The target was the FAD-binding FR-type domain of nitrate reductase [NADPH] from Aspergillus niger.

Target sequence: KSWTKATLVKRTDVSWDTRIFTFQLQHDKQTLGLPIGQHLMIKVADPTSKEAIIRSYTPISDTNQEGTMDLLVKIYFDTPTVKGGKMTMALEKLALGSEIDCKGPTGRFEYL

Starting minibinder sequence: MSEFGKEFKKILNSKLSAEEKAKKFIKLFRKDYSKEPPIVAEFAKKLLEKKLKRAGKDKKKIKQLQKQIYGIYHNLEYNR

The predicted pose of the binder on its target:
């Protein structure tokens, strides 16, 4: 599998620290193609260093949903004394219309 | 490990059926751990409850939901 582009089209602030990010996939009929229990890799550039940050996420959207995907993310904020999460702070700062890379499927849960 | 993560692992390692585990995981997402930041969004809780209700007694849909819940736990506990 290769990296494909996805565009942030909606952000839902569900609580003070929890977001649903909705990304538009490249084609209206595109699905993630994720078998049950697999993850999607997300690549986001660090806004300051420009280095790639890569993490695995399981979407909350249905596996056969077309055109978009939804990610539930808890933001680990910077505080005056503790540096926040590198990926989640990059996502929090992402403007609507910004592109990220995604790749999948990857990984499986071992339990069940 | 967080108190949420400890409780999640306890449910995961139990000998409950997939349906019973899914119900307990969803209930855990609603629980307020006053010494920890909120882990679960109200919208996500409602979505998971709706998916469980729609699955009814369909064992395949219940197992699919359980795996999605495991993935959400991973997002919340491991992704920073």
């Amino acid at each position: 599998k290769s990296w494909t582009k996805a565009t942030l089209v909606k952000r839902t602030d569900v609580s003070w620290d929890t977001r649903i990010f909705t990304f538009q996939l490249q084609h209206d009929k595109q699905t993630l193609g994720l078998p049950i229990g697999q993850h999607l890799m997300i690549k986001v550039a660090d806004p300051t260093s420009k280095e790639a940050i890569i993490r695995s996420y399981t979407p909350i959207s249905d596996t056969n949903q077309e055109g978009t995907m939804d990610l539930l993310v808890k933001i680990y904020f910077d505080t005056p004394t503790v540096k926040g999460g590198k990926m989640t702070m990059a996502l929090e700062k992402l403007a609507l219309g910004s592109e990220i890379d995604c790749k999948g499927p990857t990984g499986r849960f071992e339990y069940l | 490990m967080s108190e949420f993560g400890k409780e999640f692992k306890k449910i995961l390692n139990s000998k409950l059926s997939a349906e019973e585990k899914a119900k307990k995981f969803i209930k855990l997402f609603r629980k307020d751990y006053s010494k920890e930041p909120p882990i679960v969004a109200e919208f996500a809780k409602k979505l998971l409850e709706k998916k469980l209700k729609r699955a009814g007694k369909d064992k395949k849909k219940i197992k699919q939901l359980q795996k999605q819940i495991y993935g959400i736990y991973h997002n919340l506990e491991y992704n920073r």

All structures and outcomes were computed, and none was measured by experiment.

## Design 1

A41V+L47F+Q64I changed the starting binder's Ala41 (helix 3), which had no steady target contact, and its Leu47 (helix 3) and Gln64 (helix 4), which lay against target Ile60 and Ile36, respectively. According to the prediction, the variant bound worse than the start. The binder shifted, its Phe47 lost target Ile60 and its Ile64 only grazed target Ile36. The ring may have fitted poorly where leucine had sat.

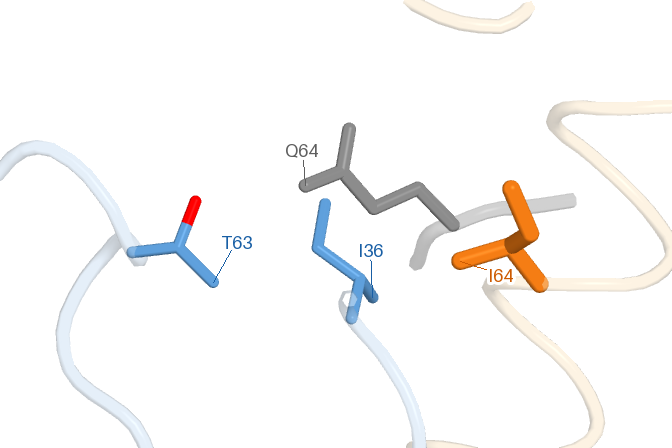
Q64I near target Ile36 and Thr63, with the old side chain gray, the new one orange and target residues blue. The close-ups each come from a single predicted structure, whose polar contacts are dashed; the description keeps to bonds found in a majority of the models.

## Design 2

A41L+E42I+Q66I replaced three binder residues in helices 3 and 4, none in steady contact with the target. The changes were expected to lower affinity. The new hydrophobic side chains found no partners either, and although the binder moved, the contacts did not explain the loss.

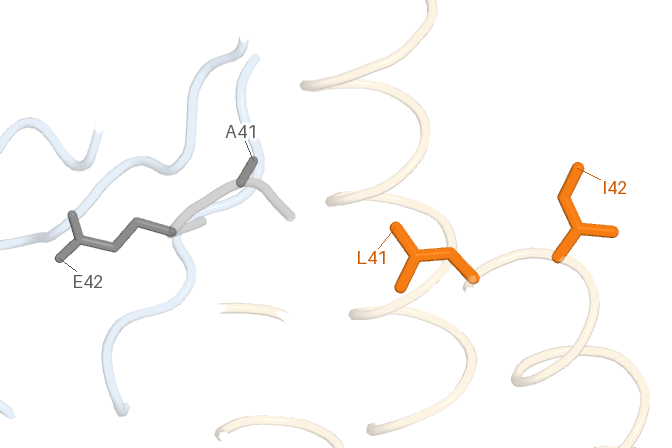
A41L+E42I, with the old binder laid onto the new pose and no target residue close enough to draw.

## Design 3

L12I+A41L+K67R altered binder Ala41 again, along with Leu12 (helix 1), which brushed target Tyr111, and Lys67 (helix 4), which rested on target Ile36 and Gly37. The predicted effect on binding was a decrease. Binder Arg67 reached target Gly37, Glu110 and Tyr111 but also came near target Arg108, so charge repulsion may have contributed.

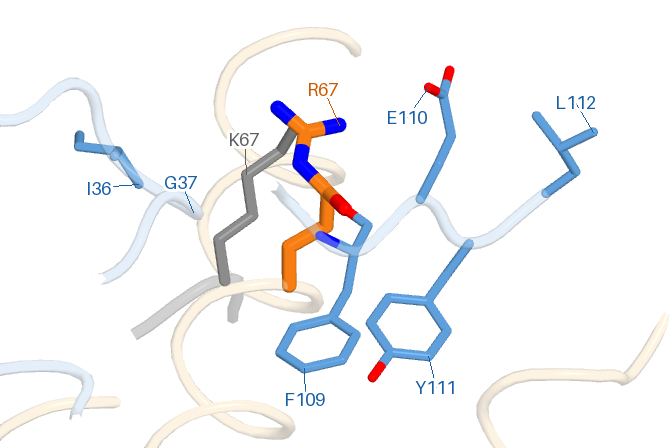
K67R with target Ile36, Gly37, Glu110 and Tyr111.

## Design 4

K67F alone replaced the binder lysine lying on target Ile36 and Gly37. The variant was modelled to associate less readily than the start. The ring met target Gly37 and Tyr111 but missed Ile36, possibly giving up useful hydrophobic packing.

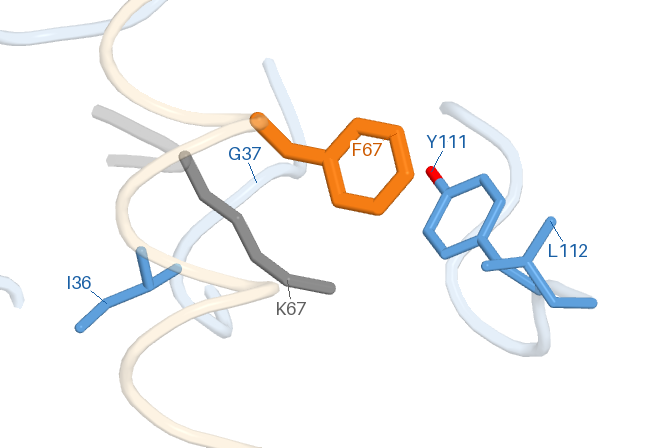
K67F with target Ile36, Gly37, Tyr111 and Leu112.

## Design 5

Q68S shortened binder Gln68 (helix 4), which hydrogen-bonded to the backbone of target Pro59, Ile60 and Ser61. The variant was predicted to bind worse than the start. Serine held no steady contact, the pose shifted, and binder Lys51 lost its hydrogen bond to target Ile60. Serine was probably too short to reach this loop.

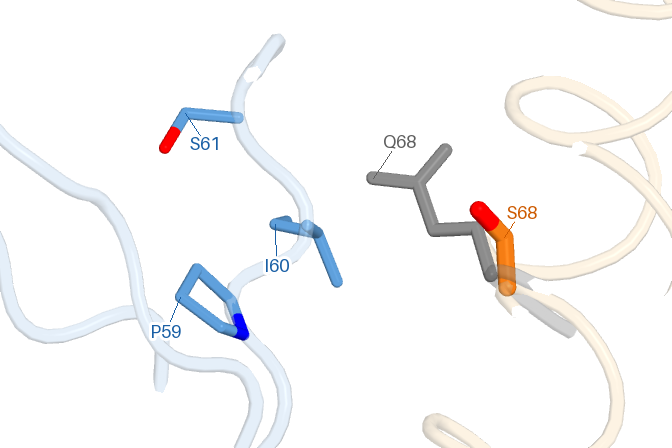
Q68S with target Pro59, Ile60 and Ser61.

## Design 6

A41N put an amide in place of binder Ala41, which had no lasting partner on the target. It was expected to lower affinity. The asparagine also went unpartnered, while binder Lys67 gained contact with target Tyr111. The contacts offered no clear cause.

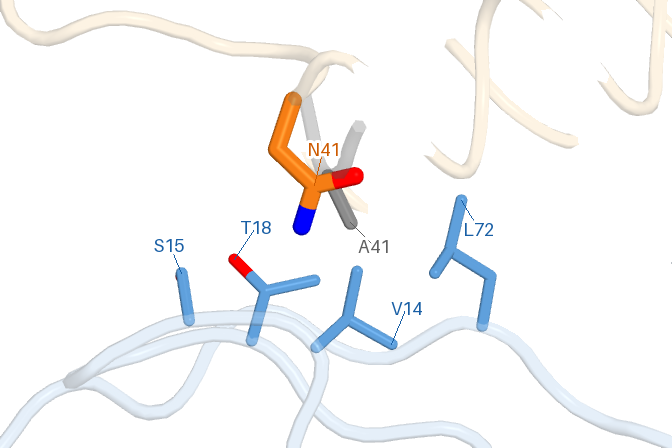
A41N with target Val14, Ser15, Thr18 and Leu72.

## Design 7

L12D+P38W+N79F changed binder Leu12, which skimmed target Tyr111, Pro38 (helix 3), which had no steady contact, and Asn79 in the tail, which touched target Tyr57 and hydrogen-bonded to the Ser56 backbone. The computed effect on binding was a large decrease. The binder could not be placed with confidence, so no single change could be blamed.

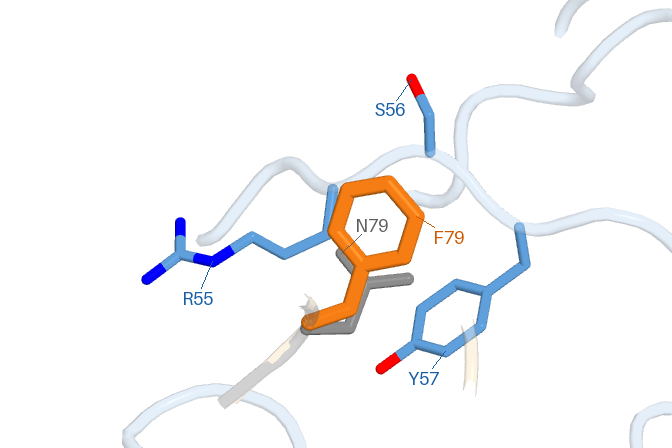
N79F with target Arg55, Ser56 and Tyr57.

## Design 8

I39W+N75M+R80F replaced binder Ile39 (helix 3), which lacked steady contact, and two interface residues. Binder Asn75 (helix 4) had engaged target Tyr57 and the Thr58 backbone. The binder's terminal Arg80 had lain on target Tyr76 and made backbone hydrogen bonds with target Lys86, Met87 and Thr88. The variant was modelled to associate far less readily than the start. No reliable pose emerged, though methionine's inability to replace the asparagine's hydrogen bond may have mattered.

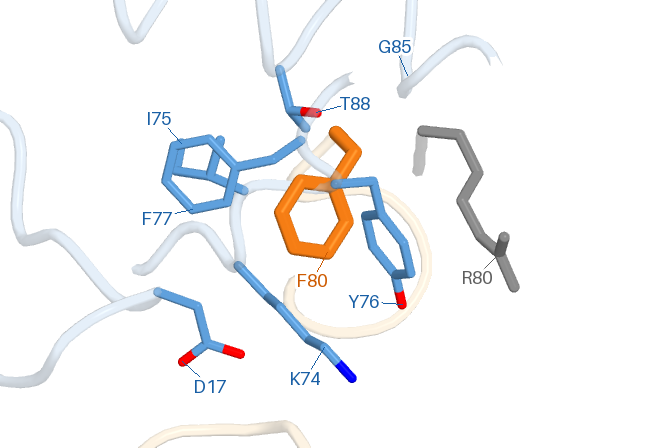
R80F, with the variant laid onto the earlier design's pose, near target Lys74, Tyr76, Gly85 and Thr88.

## Design 9

R80Y changed only the binder's last residue, which sat against target Tyr76 and bonded to the target backbone from Lys86 to Thr88. According to the prediction, the variant bound worse than the start. Its placement was uncertain, as with phenylalanine here, hinting that an aromatic ring suited this site poorly.

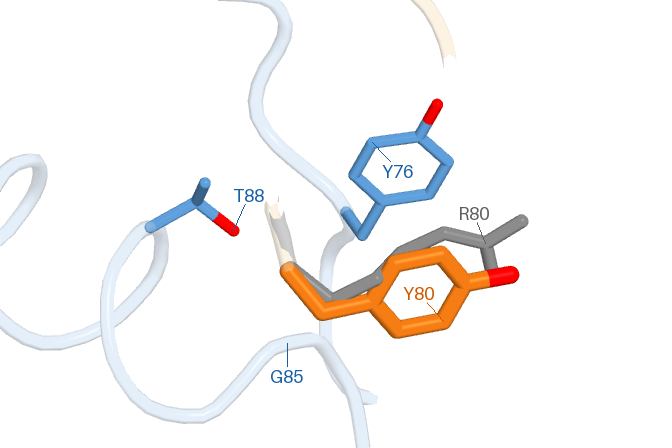
R80Y with target Tyr76, Gly85 and Thr88.

## Design 10

L12F+Y70L+R80Q altered the same arginine, plus binder Leu12 and Tyr70 (helix 4), which respectively grazed and leaned on target Tyr111. The changes were expected to lower affinity. Binder Gln80 kept the arginine's contacts, but Phe12 and Leu70 both lost target Tyr111, the likelier source of the cost.

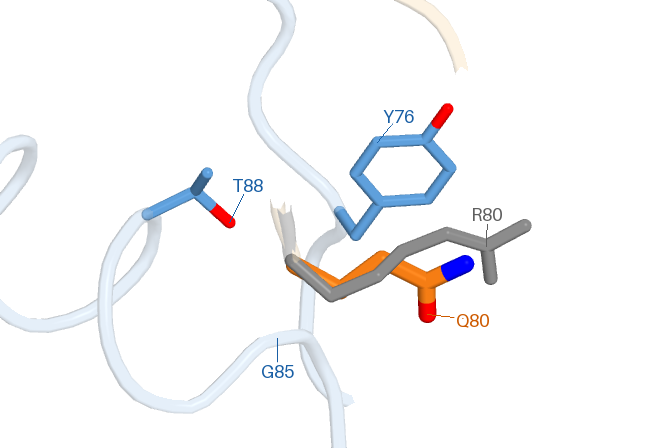
R80Q with target Tyr76, Gly85 and Thr88.

## Design 11

P37R+K67F+R80D replaced the binder's loop residue Pro37, which touched target Trp16, its Lys67, on target Ile36 and Gly37, and its Arg80, on target Tyr76. The predicted effect on binding was an increase over the start, making this the best design so far, and all three changes were carried forward.

Binder Arg37 formed a salt bridge with target Asp17, although it lay against the like-charged target Lys74. Binder Asp80 paired with target Arg55 and kept the backbone bonds, while binder Phe67 covered target Ile36, Gly37 and Phe109. No change could be credited separately. Since K67F alone had fared worse, any benefit from the ring probably depended on the accompanying changes.

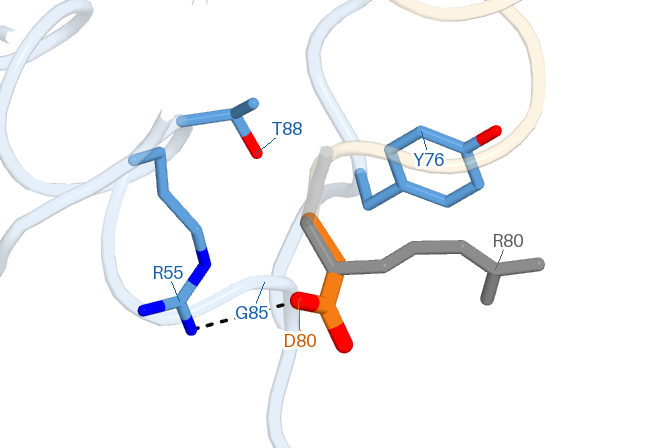
R80D with target Arg55, Tyr76, Gly85 and Thr88.

## Design 12

K45T+N79V+D80R changed binder Lys45 (helix 3), which had no steady contact, Asn79, which engaged target Ser56 and Tyr57, and Asp80, which paired with target Arg55. The variant was modelled to associate more readily than the best design so far, and it took that place with all three changes.

Binder Val79 traded a hydrogen bond for packing against target Arg55 and Tyr57, and the restored Arg80 returned to target Tyr76. Binder Thr45 found no partner, while Gln64 gained a bond to the backbone of target Leu34. A compact hydrophobic residue may have suited the target strand, but valine was not tested alone.

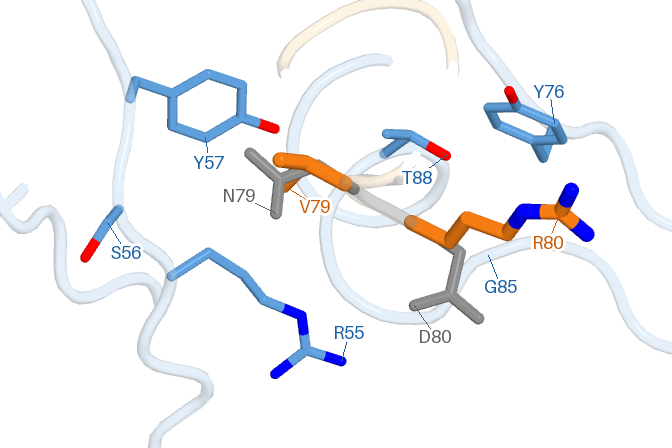
N79V+D80R with target Arg55, Ser56, Tyr57 and Tyr76.

## Design 13

R54D+Q68W+V79W replaced binder Arg54 (helix 3), salt-bridged to target Asp62, binder Gln68, bonded to the target loop from Pro59 to Ser61, and binder Val79, on target Arg55 and Tyr57. The variant was predicted to bind far worse than design 12. Binder Trp79 added contact with target Ser56, but Asp54 lost the salt bridge and Trp68 lay on target Ile60 without hydrogen bonds. The polar losses probably outweighed the added packing.

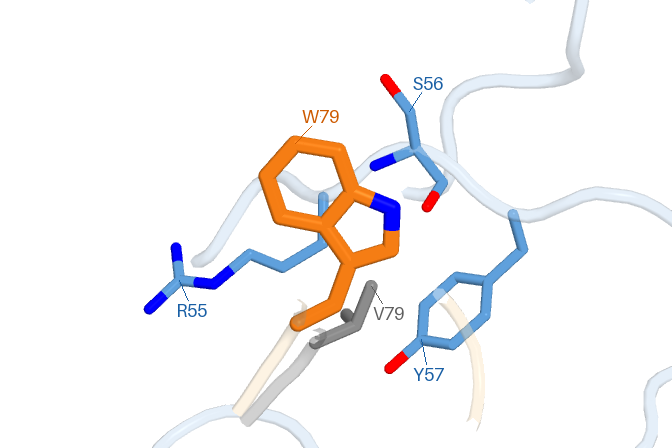
V79W with target Arg55, Ser56 and Tyr57.

## Design 14

R37Q+L47Q+Q68R altered binder Arg37, next to target Lys74, and binder Leu47 and Gln68, which both rested on target Ile60. The changes were expected to lower affinity sharply. Binder Gln37 hydrogen-bonded to target Asp17 and binder Arg68 retained the bonds to the loop backbone, but positions 47 and 68 no longer packed against target Ile60. Uncovering that hydrophobic side chain may have been costly.

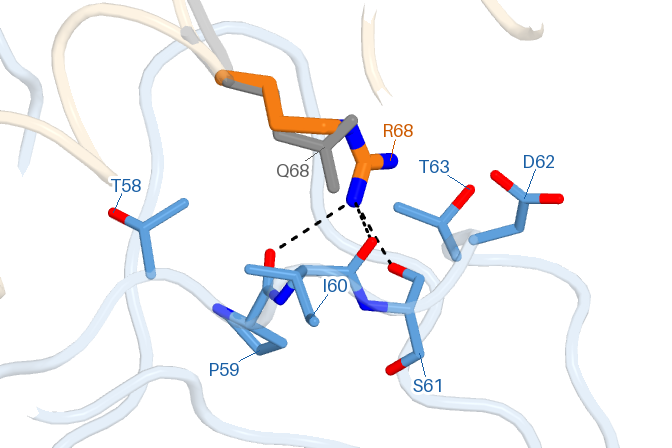
Q68R with target Pro59, Ile60, Ser61 and Asp62.

## Design 15

F43Y+Y70K+R80N changed binder Phe43 (helix 3), on target Val14 and Ile20, binder Tyr70, on target Phe109, Tyr111 and Leu112, and binder Arg80, on target Tyr76. The computed effect on binding was a decrease. Binder Tyr43 and Asn80 preserved their contacts, whereas Lys70 merely brushed target Tyr111. Lost aromatic packing was a plausible cause.

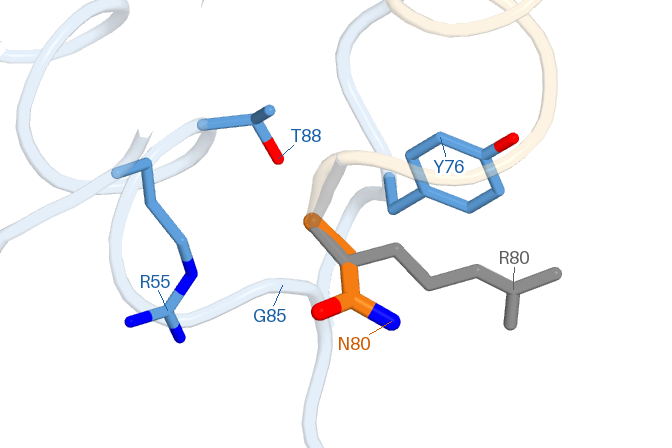
R80N with target Arg55, Tyr76, Gly85 and Thr88.

## Design 16

I39F enlarged binder Ile39, which lightly touched target Val14 and Ser15. The variant was modelled to associate less readily than design 12. The ring only grazed target Val14, and binder Gln64 lost its bond to target Leu34. The extra bulk apparently bought no packing.

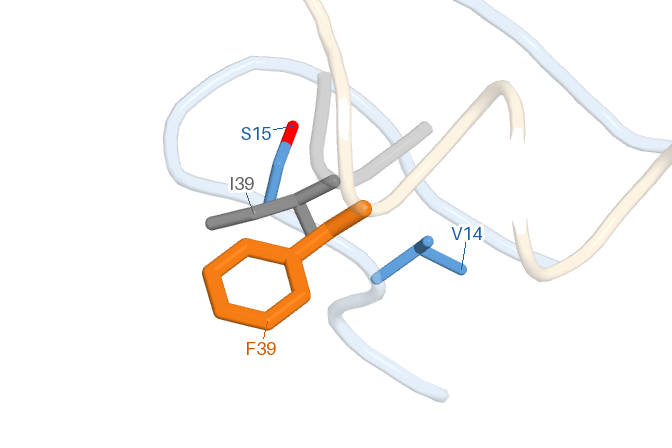
I39F with target Val14 and Ser15.

## Design 17

F8I+Q64M+R80G replaced binder Phe8 (helix 1), on target Tyr111, binder Gln64, which engaged target Leu34, Ile36 and Thr63, and binder Arg80, on target Tyr76. According to the prediction, the variant bound worse than design 12. Binder Ile8 scarcely reached target Tyr111, and binder Met64 met target Pro35 and Ile36 without a hydrogen bond. Glycine kept the terminal backbone bonds but lost target Tyr76. Any of these losses could have contributed.

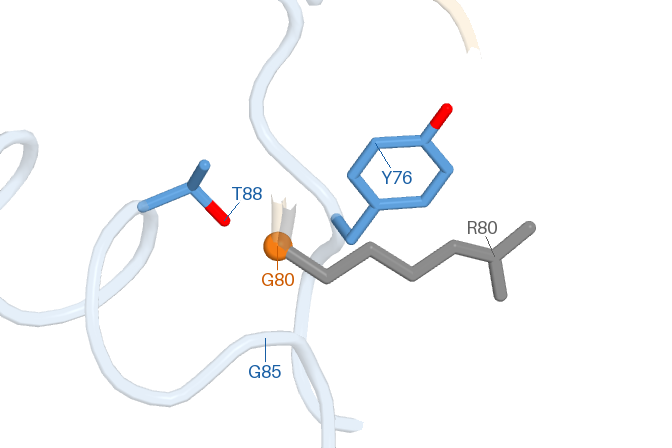
R80G with target Tyr76, Gly85 and Thr88.

## Design 18

R37D reversed the charge of binder Arg37, which lay against target Lys74. The change was expected to raise affinity greatly, and it was carried forward in the new best design so far. Binder Asp37 hydrogen-bonded to target Ser15, binder Ile39 settled against the same serine, and binder Glu36 formed a salt bridge with target Lys74. Removing the arginine probably relieved repulsion and freed that lysine to pair, outweighing the aspartate's closeness to target Asp17.

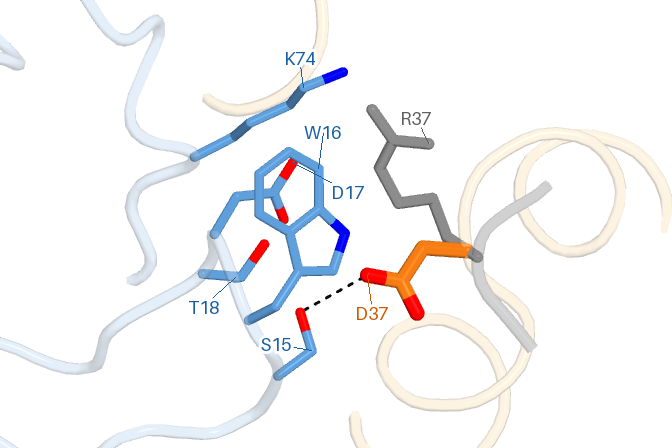
R37D with target Ser15, Asp17 and Lys74.

## Design 19

D37L+K60R+F67N changed binder Asp37, bonded to target Ser15, binder Lys60 (helix 4), which skimmed target Ile36, and binder Phe67, spread over target Ile36, Gly37, Phe109 and Tyr111. The predicted effect on binding was a large decrease from design 18. Binder Leu37 made only glancing contacts, Arg60 made no steady ones, and Asn67 kept just target Gly37 and Tyr111. Losing the hydrogen bond and the ring's hydrophobic cover may both have hurt.

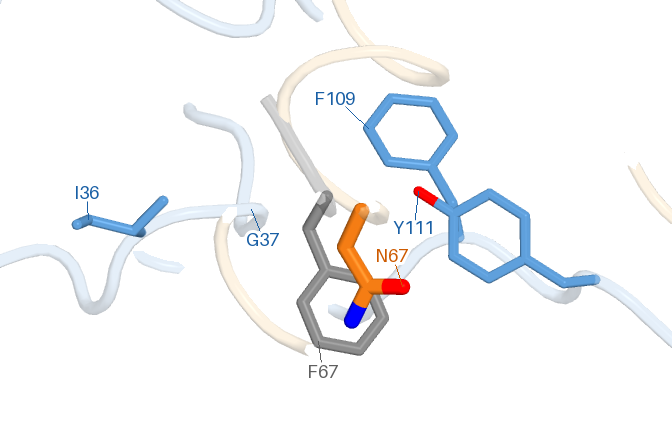
F67N with target Ile36, Gly37, Phe109 and Tyr111.

## What the predictions favored

Design 18 was the best overall and was predicted to bind far better than the start, from which it differed by P37D+K45T+K67F+N79V.

Final sequence: MSEFGKEFKKILNSKLSAEEKAKKFIKLFRKDYSKEDPIVAEFATKLLEKKLKRAGKDKKKIKQLQFQIYGIYHNLEYVR

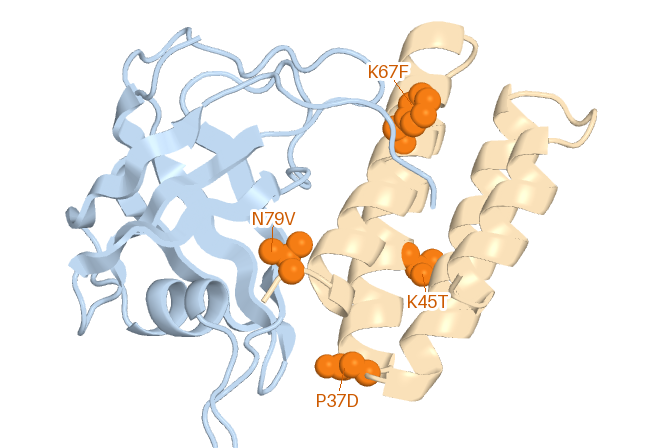
The whole final complex, with the target pale blue, the binder pale orange and the side chains that differ from the start as orange spheres.

The predictions favored a binder that held the target loop around Ile60 with both hydrogen bonds and hydrophobic packing. Binder Gln68 and Lys51 bonded to its backbone, Leu47 and Ile72 covered target Ile60, and binder Lys51 and Arg54 paired with target Asp62. The clearest single gain came from aspartate in place of arginine at binder position 37, beside target Ser15 and Lys74.

Aromatic binder residues covered the flanks, with Phe43 on target Val14 and Ile20, and binder Phe8, Phe67 and Tyr70 around target Tyr111, although the ring at 67 was favored only in combination. Toward the binder's end, Asn75 bonded to target Thr58, a compact Val79 lay on target Arg55 and Tyr57, and binder Arg80 rested on target Tyr76 while its backbone met the target helix at Lys86.

The predictions argued against serine at binder position 68, a ring at 39 or 80, and the larger residues tried at 41. On evidence from combined changes only, they also disfavored replacing binder Leu47 or Tyr70.